Side-chain edits in an antibody Fv designed against a bacterial helix-turn-helix regulator

The target was a bacterial helix-turn-helix transcriptional regulator.

Target sequence: MKLAEYLKKHNLTHEEFAEKIQVSRPLVTRLLNKTRNPSAHLMKLIEDVTDGEVTMQDLFNPDSPSRLKSKQKKKTEKP

Starting Fv: VH: EVQLVESGGGLVQPGGSLRLSCAASGFTFSSYSMHWVRQAPGKGLEWVGAIRLSDGYINYADSVKGRFTISADTSKNTAYLQMNSLRAEDTAVYYCARLNFLGRILSLDYWGQGTLVTVSS VL: DIQMTQSPSSLSASVGDRVTITCRASQVVSILFAWYQQKPGKAPKLLIYARTKLESGVPSRFSGSGSGTDFTLTISSLQPEDFATYYCQQSWSTPYTFGQGTKVEIK

The predicted pose of the binder on its target:
């Protein structure tokens, strides 16, 4: 199911869910607004924490800005 | 290998103070949450509080709020429990434990050996 | 706060017996549920995480099951080294809470 449906089903605020996945509340809000694909690591964590109710496929958007962010990371060498 | 070693336990009078340490090794300390759990003699486990080391977020059980302070020094890979205004009911073995939120889905996967705190006249 | 109620508080069984320990949560904790084993004079040890998954090095005679608010730890063939106290725990919300413990004694 979609993340928004999961939060409604379990009566969870963005802050409560952020605590479960150990991230900031704004990150949860961005996931719900579909402004960014989460990393594969975060998608797996959400799938595990929700007992498979929210899958990695439910979280992935192939047209997301995260494709652009991955391309920009290739241009900038990490330390 | 992951290791957690508590220290600083001992005998203290009611109203006294004690500082416990939890020295960590064998993992990236700043990537985890460190939890304090206590066990009174012959009793069950009671969660005391935790520090999330990625951003410094701290939470306490109601029974210790205002008396206990959790902190950490990431340069020493060490978490601390400052205990003030100690009461007889704080007598327990104090454990530190690592919360593994990714690989163990929010479970305490490694525990120290514990340190005994005795609060007695 | 989420209350975790274990049953029984203690039991005695013979080597080879099937042992079952139950834990009830006062509200749904989903997969954020674990079992710990504690032997006398030692720290607790993670036994089962995520409701059903065995920690590394835990014998296959241990299993976890349940859903909603009712959870079960099963030892399919009790061994002498399984003498211990067992605790359930929820990590759905802080404060994280443990059951009262179940002491398993070998006859």

All structures and changes in binding described here were computational predictions, and none was confirmed by measurement.

The first step combined VH p.Arg52Ile with VL p.Ile31Glu and p.Leu32Phe (each chain is numbered sequentially, and residues without a VH or VL label belong to the target). The variant greatly underperformed the starting design in silico and had no reliable pose. The original side chains had met Gln22, Asp51 and Lys20, respectively. A glutamate beside Asp51 could have been repelled, but the three effects were inseparable. The starting design remained the parent.

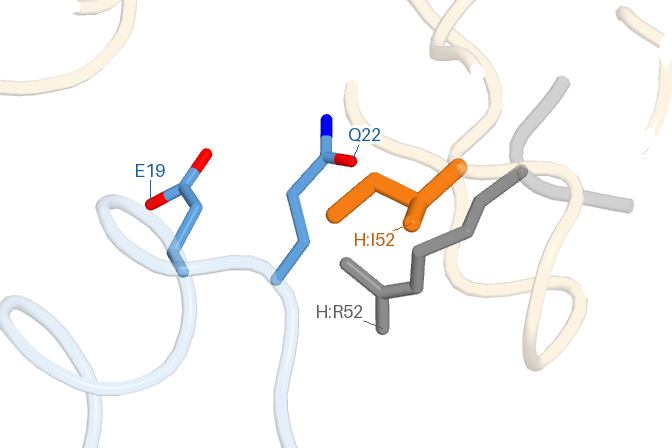
VH p.Arg52Ile near Glu19 and Gln22, with the old side chain gray, the new one orange and target residues blue. Dashes in these pictures mark polar contacts in a single prediction; the description keeps to bonds found in a majority of the models.

VH p.Leu102Phe with VL p.Ile31Thr was predicted to stabilize the complex, and this pair was carried forward. In CDR-H3, VH Phe102 kept the leucine's contacts with His41 and Leu45. In CDR-L1, VL Thr31 still lay against Asp51 but also hydrogen-bonded to the Asp48 backbone, which isoleucine's side chain cannot do. VL Ser30 gained a bond to the Val49 backbone, while VH Ser33 lost its bond to Gln22. A small hydroxyl side chain plausibly suited this acidic patch, although neither edit was tested alone.

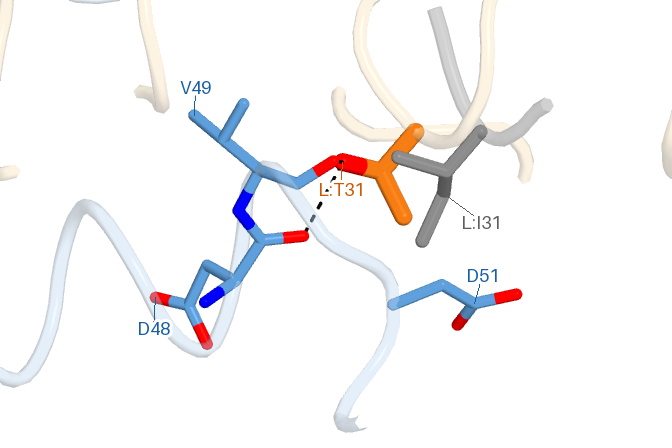
VL p.Ile31Thr beside Asp48, Val49 and Asp51.

With VL p.Arg51Asn and p.Trp92Ala, the Fv underperformed the parent by a wide margin in silico and could not be placed with confidence. VL Arg51 had formed a salt bridge with Asp51, and VL Trp92 had rested against Lys20 with a backbone hydrogen bond. Removing either the charge or the broad indole surface could have been responsible.

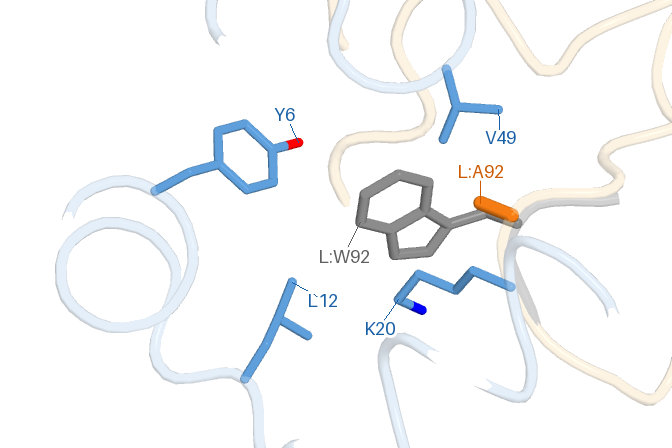
VL p.Trp92Ala laid onto the parent's pose, with Tyr6, Leu12, Lys20 and Val49.

The next step, VH p.Arg104Gly with p.Leu106His, outperformed the parent in silico and replaced it. VH Arg104 had lacked a steady contact, and the glycine only grazed Asp48. The pose shifted, and VH position 106 moved from Gln22 to Leu45 and Val49. VH Arg52 gained a hydrogen bond to the Val23 backbone, VL Trp92 reached Tyr6, and VL Tyr96 replaced VH Asn59 in bonding to Glu19, while VH Phe102 left Leu45. The benefit may have come from this reseating as a whole.

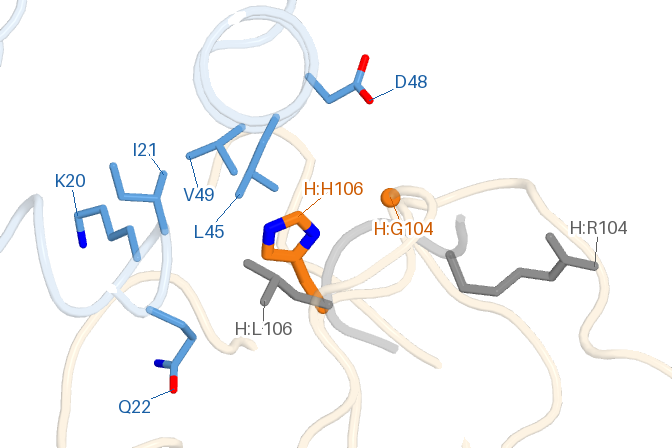
VH p.Leu106His and p.Arg104Gly near Gln22, Leu45, Asp48 and Val49.

A strong destabilization was predicted for VH p.Asp55Tyr combined with VL p.Thr31Leu and p.Arg51Asn, and no dependable pose emerged. VH Asp55 had only brushed Ser24. The VL edits removed both the hydroxyl that bonded to the Asp48 backbone and the charge paired with Asp51, which made them the likelier causes.

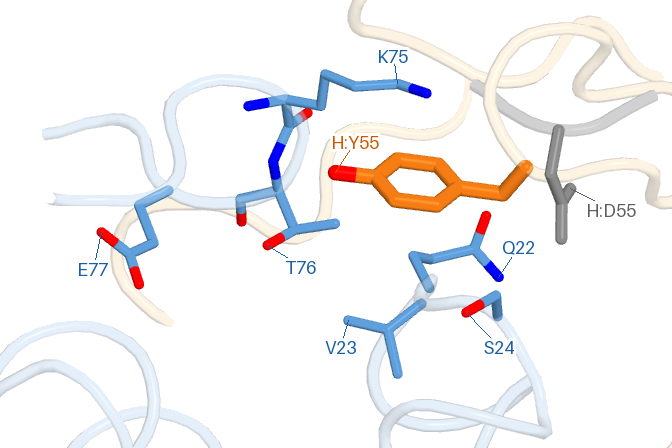
VH p.Asp55Tyr laid onto the parent's pose, near Gln22, Val23 and Ser24.

VH p.Leu99Tyr and VL p.Ser93Trp together underperformed severely in silico, leaving the binding mode uncertain. VH Leu99 had lain against Gln22, and VL Ser93 had scarcely reached Lys20. Both replacements were bulkier, so crowding was a possible explanation.

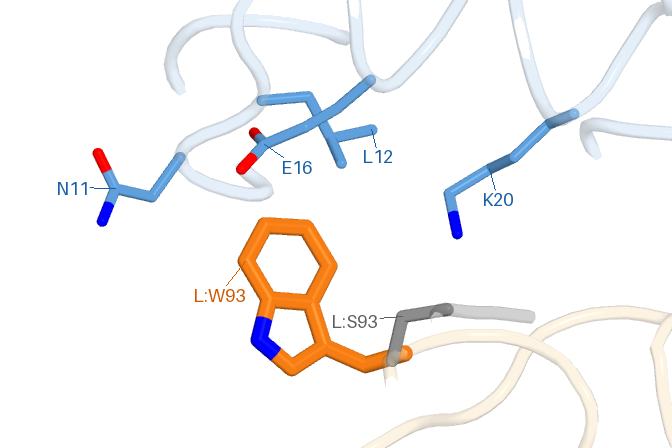
VL p.Ser93Trp near Asn11, Leu12, Glu16 and Lys20.

Pairing VH p.Arg52Gln with p.Gly104Asn was predicted to destabilize the complex greatly, and yielded no trustworthy pose. VH Arg52, in CDR-H2, had contacted Gln22 and bonded to the Val23 backbone, which the shorter, neutral glutamine might not reach. Asparagine also put a side chain where glycine had approached Asp48.

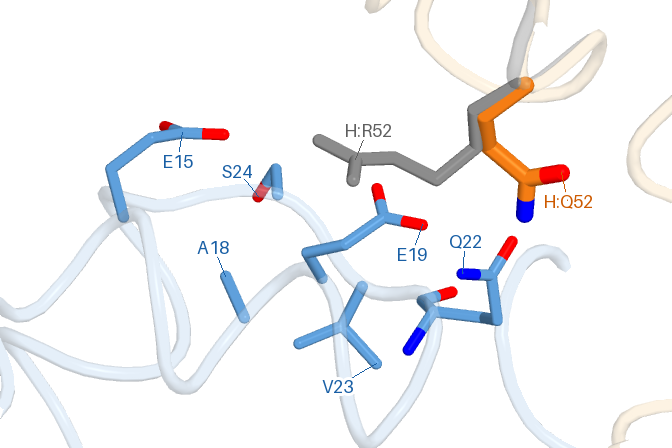
VH p.Arg52Gln laid onto the parent's pose, near Glu19, Gln22 and Val23.

VH p.Arg52Trp with p.Tyr57Ile underperformed heavily in silico, and its placement was unresolved. Tryptophan lacked the flexible, charged arm that had reached Gln22 and Val23, and isoleucine removed the ring that had lain against Glu15. Either loss might have mattered.

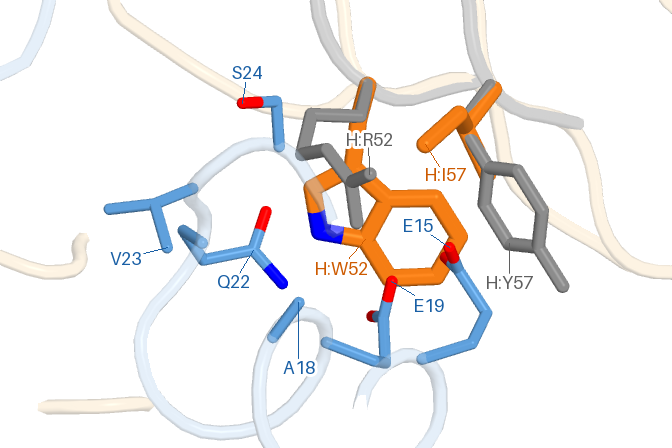
VH p.Arg52Trp and p.Tyr57Ile laid onto the parent's pose, near Glu15, Gln22 and Val23.

The combination of VH p.Thr28Tyr, VH p.Tyr57Arg and VL p.Ser30Leu was predicted to be strongly destabilizing, with no convincing pose. VH Thr28 had made no steady contact, so the more probable costs were the loss of the VH Tyr57 ring at Glu15 and of the VL Ser30 hydroxyl near the Val49 backbone.

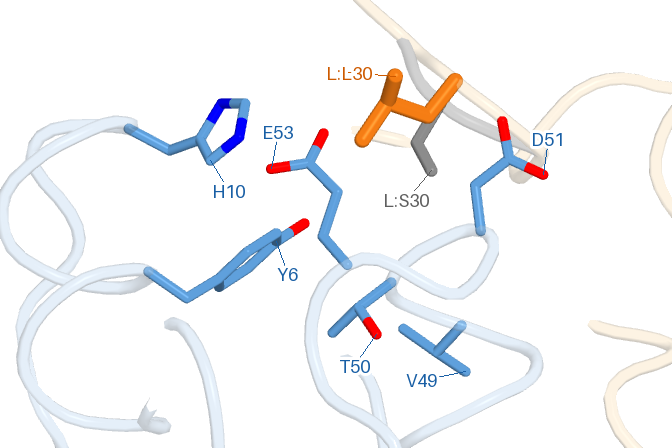
VL p.Ser30Leu near Val49, Thr50 and Asp51.

VH p.Leu99Tyr, VH p.Ser107Gly and VL p.Ser93Trp outperformed the parent in silico, and all three were retained. VH Tyr99 stayed against Gln22, while VL Trp93 found a nonpolar partner in Leu12. VL Thr31 took over the Val49 backbone bond from VL Ser30, VL Trp92 met Val49, and VH His106 drew away from Leu45 and Val49. Only the glycine distinguished this variant from the earlier one carrying both aromatic edits. Since neither serine nor glycine steadily contacted the target there, the glycine probably gave CDR-H3 the room or flexibility to accommodate the larger residues.

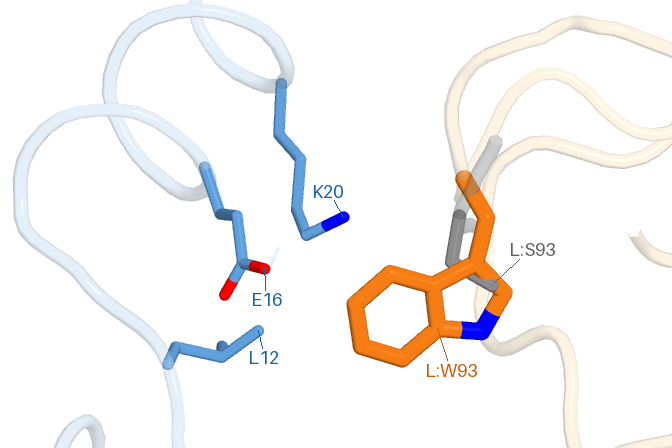
VL p.Ser93Trp with Leu12, Glu16 and Lys20.

The single reversion VH p.His106Leu was predicted to stabilize the complex and gave the new parent. The histidine had by then been only loosely in touch with Leu45 and Val49, whereas leucine settled against Val49, and VH Phe101 gained contact with Leu45. An aliphatic side chain appeared to match this hydrophobic helical surface better than a polar imidazole.

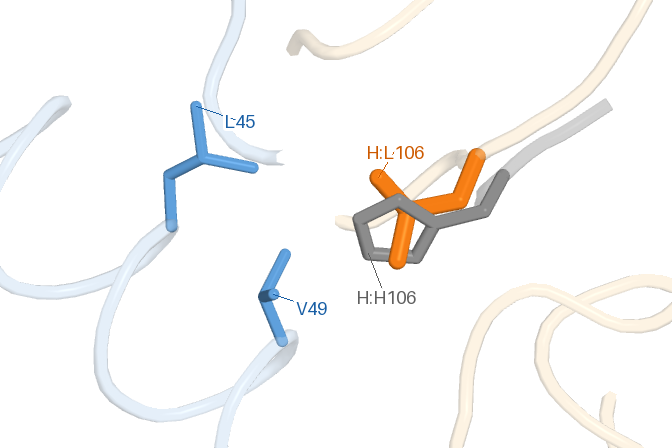
VH p.His106Leu beside Leu45 and Val49.

In silico, VL p.Thr31Glu with p.Thr94Phe greatly underperformed the parent and had no well-defined pose. VL Thr31 had bonded to the Val49 backbone and contacted Asp51. Glutamate could not readily donate that bond and brought negative charge to an acidic patch, though added bulk at VL position 94, previously just touching Glu19, may have contributed.

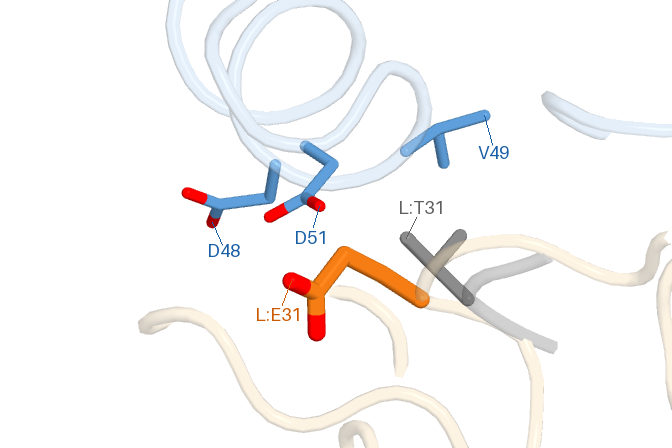
VL p.Thr31Glu near Asp48, Val49 and Asp51.

For VH p.Arg52Tyr with VL p.Thr31Lys, the prediction was a large destabilization and an uncertain pose. VH Arg52 now formed a salt bridge with Glu19 besides its Gln22 and Val23 contacts, and tyrosine could not supply that charge. Lysine complemented Asp51 in principle, but may have been too long to replace threonine against Val49.

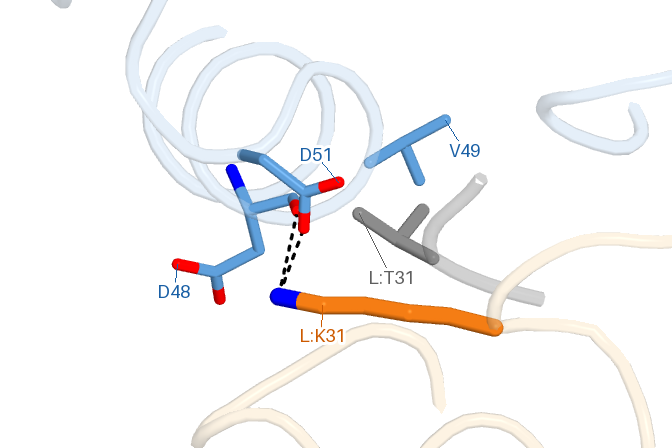
VL p.Thr31Lys near Asp48, Val49 and Asp51.

VH p.Ser33Thr with p.Phe102Thr performed on a par with the parent in silico and was not adopted. VH Thr33 preserved the hydrogen bond to Gln22, which the parent's serine had regained, and VH Thr102 still met His41. That contact apparently did not require an aromatic ring.

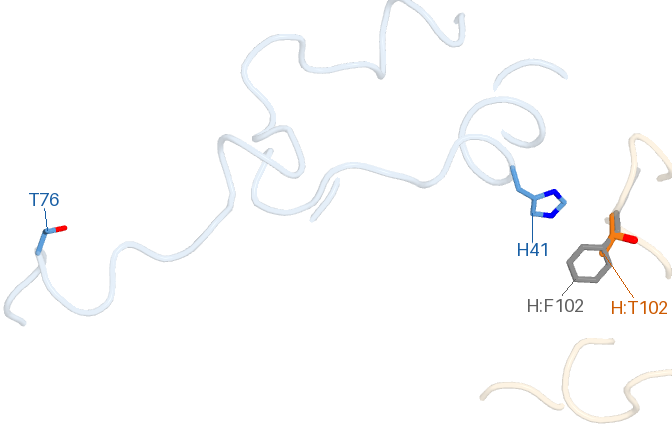
VH p.Phe102Thr with His41 and Thr76.

Introducing VH p.Arg98Thr and VL p.Leu32Phe was predicted to destabilize the complex severely, and no credible pose was found. VL Leu32 had fitted against Lys20, where a rigid ring might not. VH Arg98 had no steady target contact, but could have supported the base of CDR-H3.

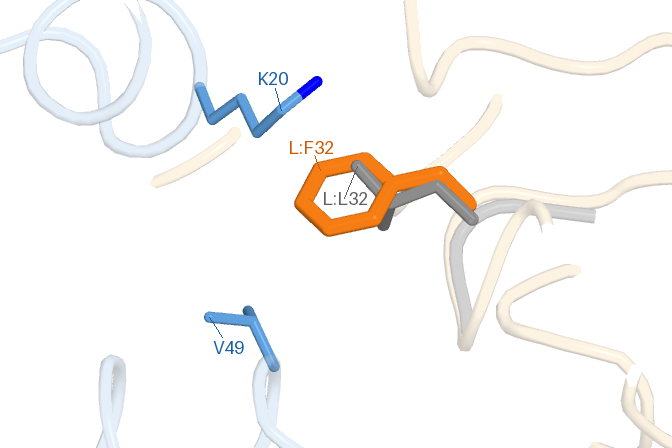
VL p.Leu32Phe near Lys20 and Val49.

Predicted stability was essentially unchanged by VH p.Ser54Asn with p.Leu106Ile, so the parent stood. VH Asn54 bonded to the backbone of Gln22, a residue the serine had only skimmed, VH Ile106 exchanged Val49 for Leu45, and VL Lys53 formed a salt bridge with Asp48. The added polar contacts brought no net advantage, perhaps because they replaced interactions with water.

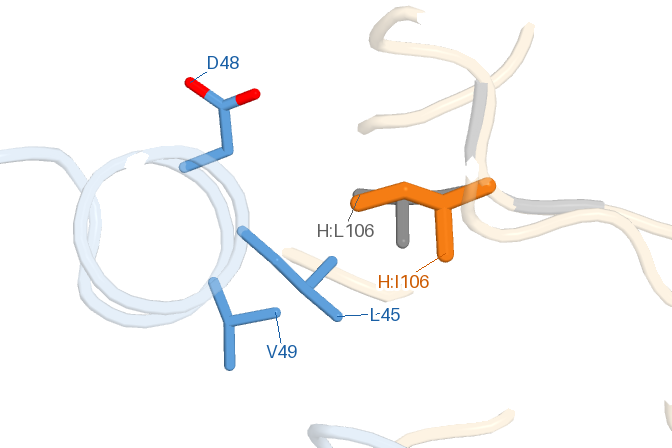
VH p.Leu106Ile with Leu45, Asp48 and Val49.

VL p.Leu32Val alone underperformed the parent greatly in silico, with no secure pose. The shorter, β-branched valine presumably could not reproduce leucine's contact with the aliphatic stem of Lys20. Together with the phenylalanine variants, this suggested a narrow requirement for shape.

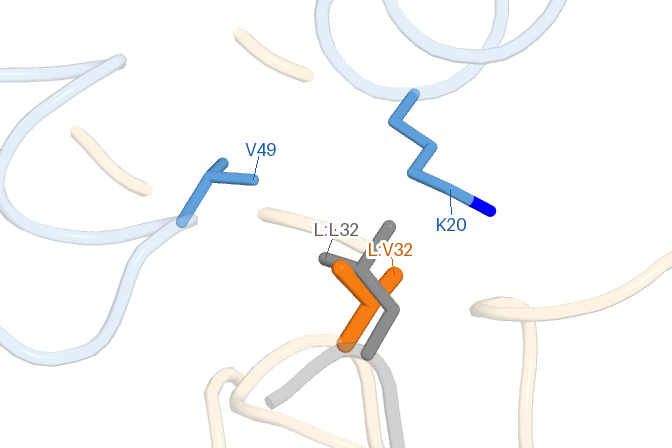
VL p.Leu32Val near Lys20 and Val49.

VH p.Tyr32His, VH p.Tyr110His and VL p.Lys53Leu were together predicted to destabilize the complex greatly. Neither VH position had a steady contact before or after. The faint contact of VL Lys53 with Asp48 disappeared, as did that of VH Leu106 with Val49, but these losses hardly explained so large an effect.

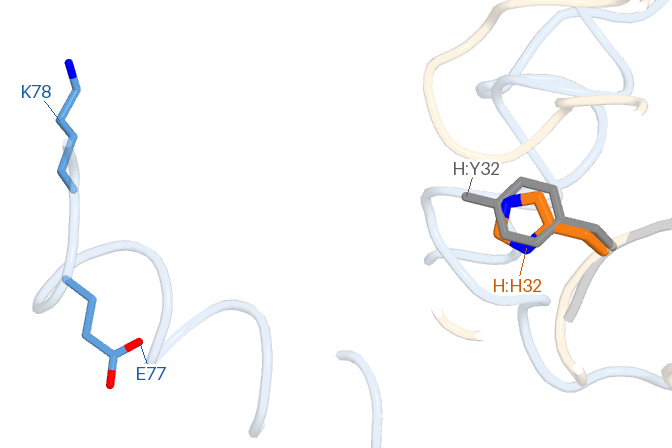
VH p.Tyr32His with Glu77 and Lys78.

The best design was therefore the parent established by the VH Leu106 reversion. It carried VH p.Leu99Tyr, p.Leu102Phe, p.Arg104Gly and p.Ser107Gly with VL p.Ile31Thr and p.Ser93Trp, had a confidently predicted interface, and far outperformed the starting design in silico.

Final Fv: VH: EVQLVESGGGLVQPGGSLRLSCAASGFTFSSYSMHWVRQAPGKGLEWVGAIRLSDGYINYADSVKGRFTISADTSKNTAYLQMNSLRAEDTAVYYCARYNFFGGILGLDYWGQGTLVTVSS VL: DIQMTQSPSSLSASVGDRVTITCRASQVVSTLFAWYQQKPGKAPKLLIYARTKLESGVPSRFSGSGSGTDFTLTISSLQPEDFATYYCQQSWWTPYTFGQGTKVEIK

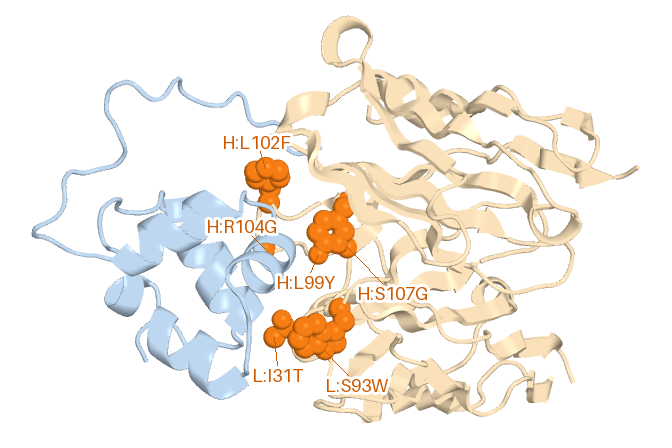
The final complex, with the target pale blue, the Fv pale orange and side chains that differ from the start as orange spheres.

Overall, the predictions favored nonpolar contacts bordered by well-placed polar groups. Leu45 and Val49 took hydrophobic residues at VH 101 and 106, Lys20 took VL Leu32 and Trp92, and Leu12 took VL Trp93, in the company of VH Gly107. Gln22 was held by VH Tyr99, VH Phe101 and a small hydroxyl residue at VH 33. The acidic residues paired with VH Arg52 and VL Tyr96 (Glu19), VH Tyr57 (Glu15) and VL Arg51 (Asp51), while VL Thr31 bonded to the Val49 backbone. VH 102 appeared tolerant, and VH 106 accepted leucine or isoleucine. The predictions disfavored shortening VL Leu32 and adding the aromatics at VH 99 and VL 93 without VH Gly107. On the weaker evidence of combined edits, they also disfavored replacing VH Arg52, VH Tyr57, VL Arg51 or VL Trp92, enlarging VL Leu32, and putting a long or charged side chain at VL 31.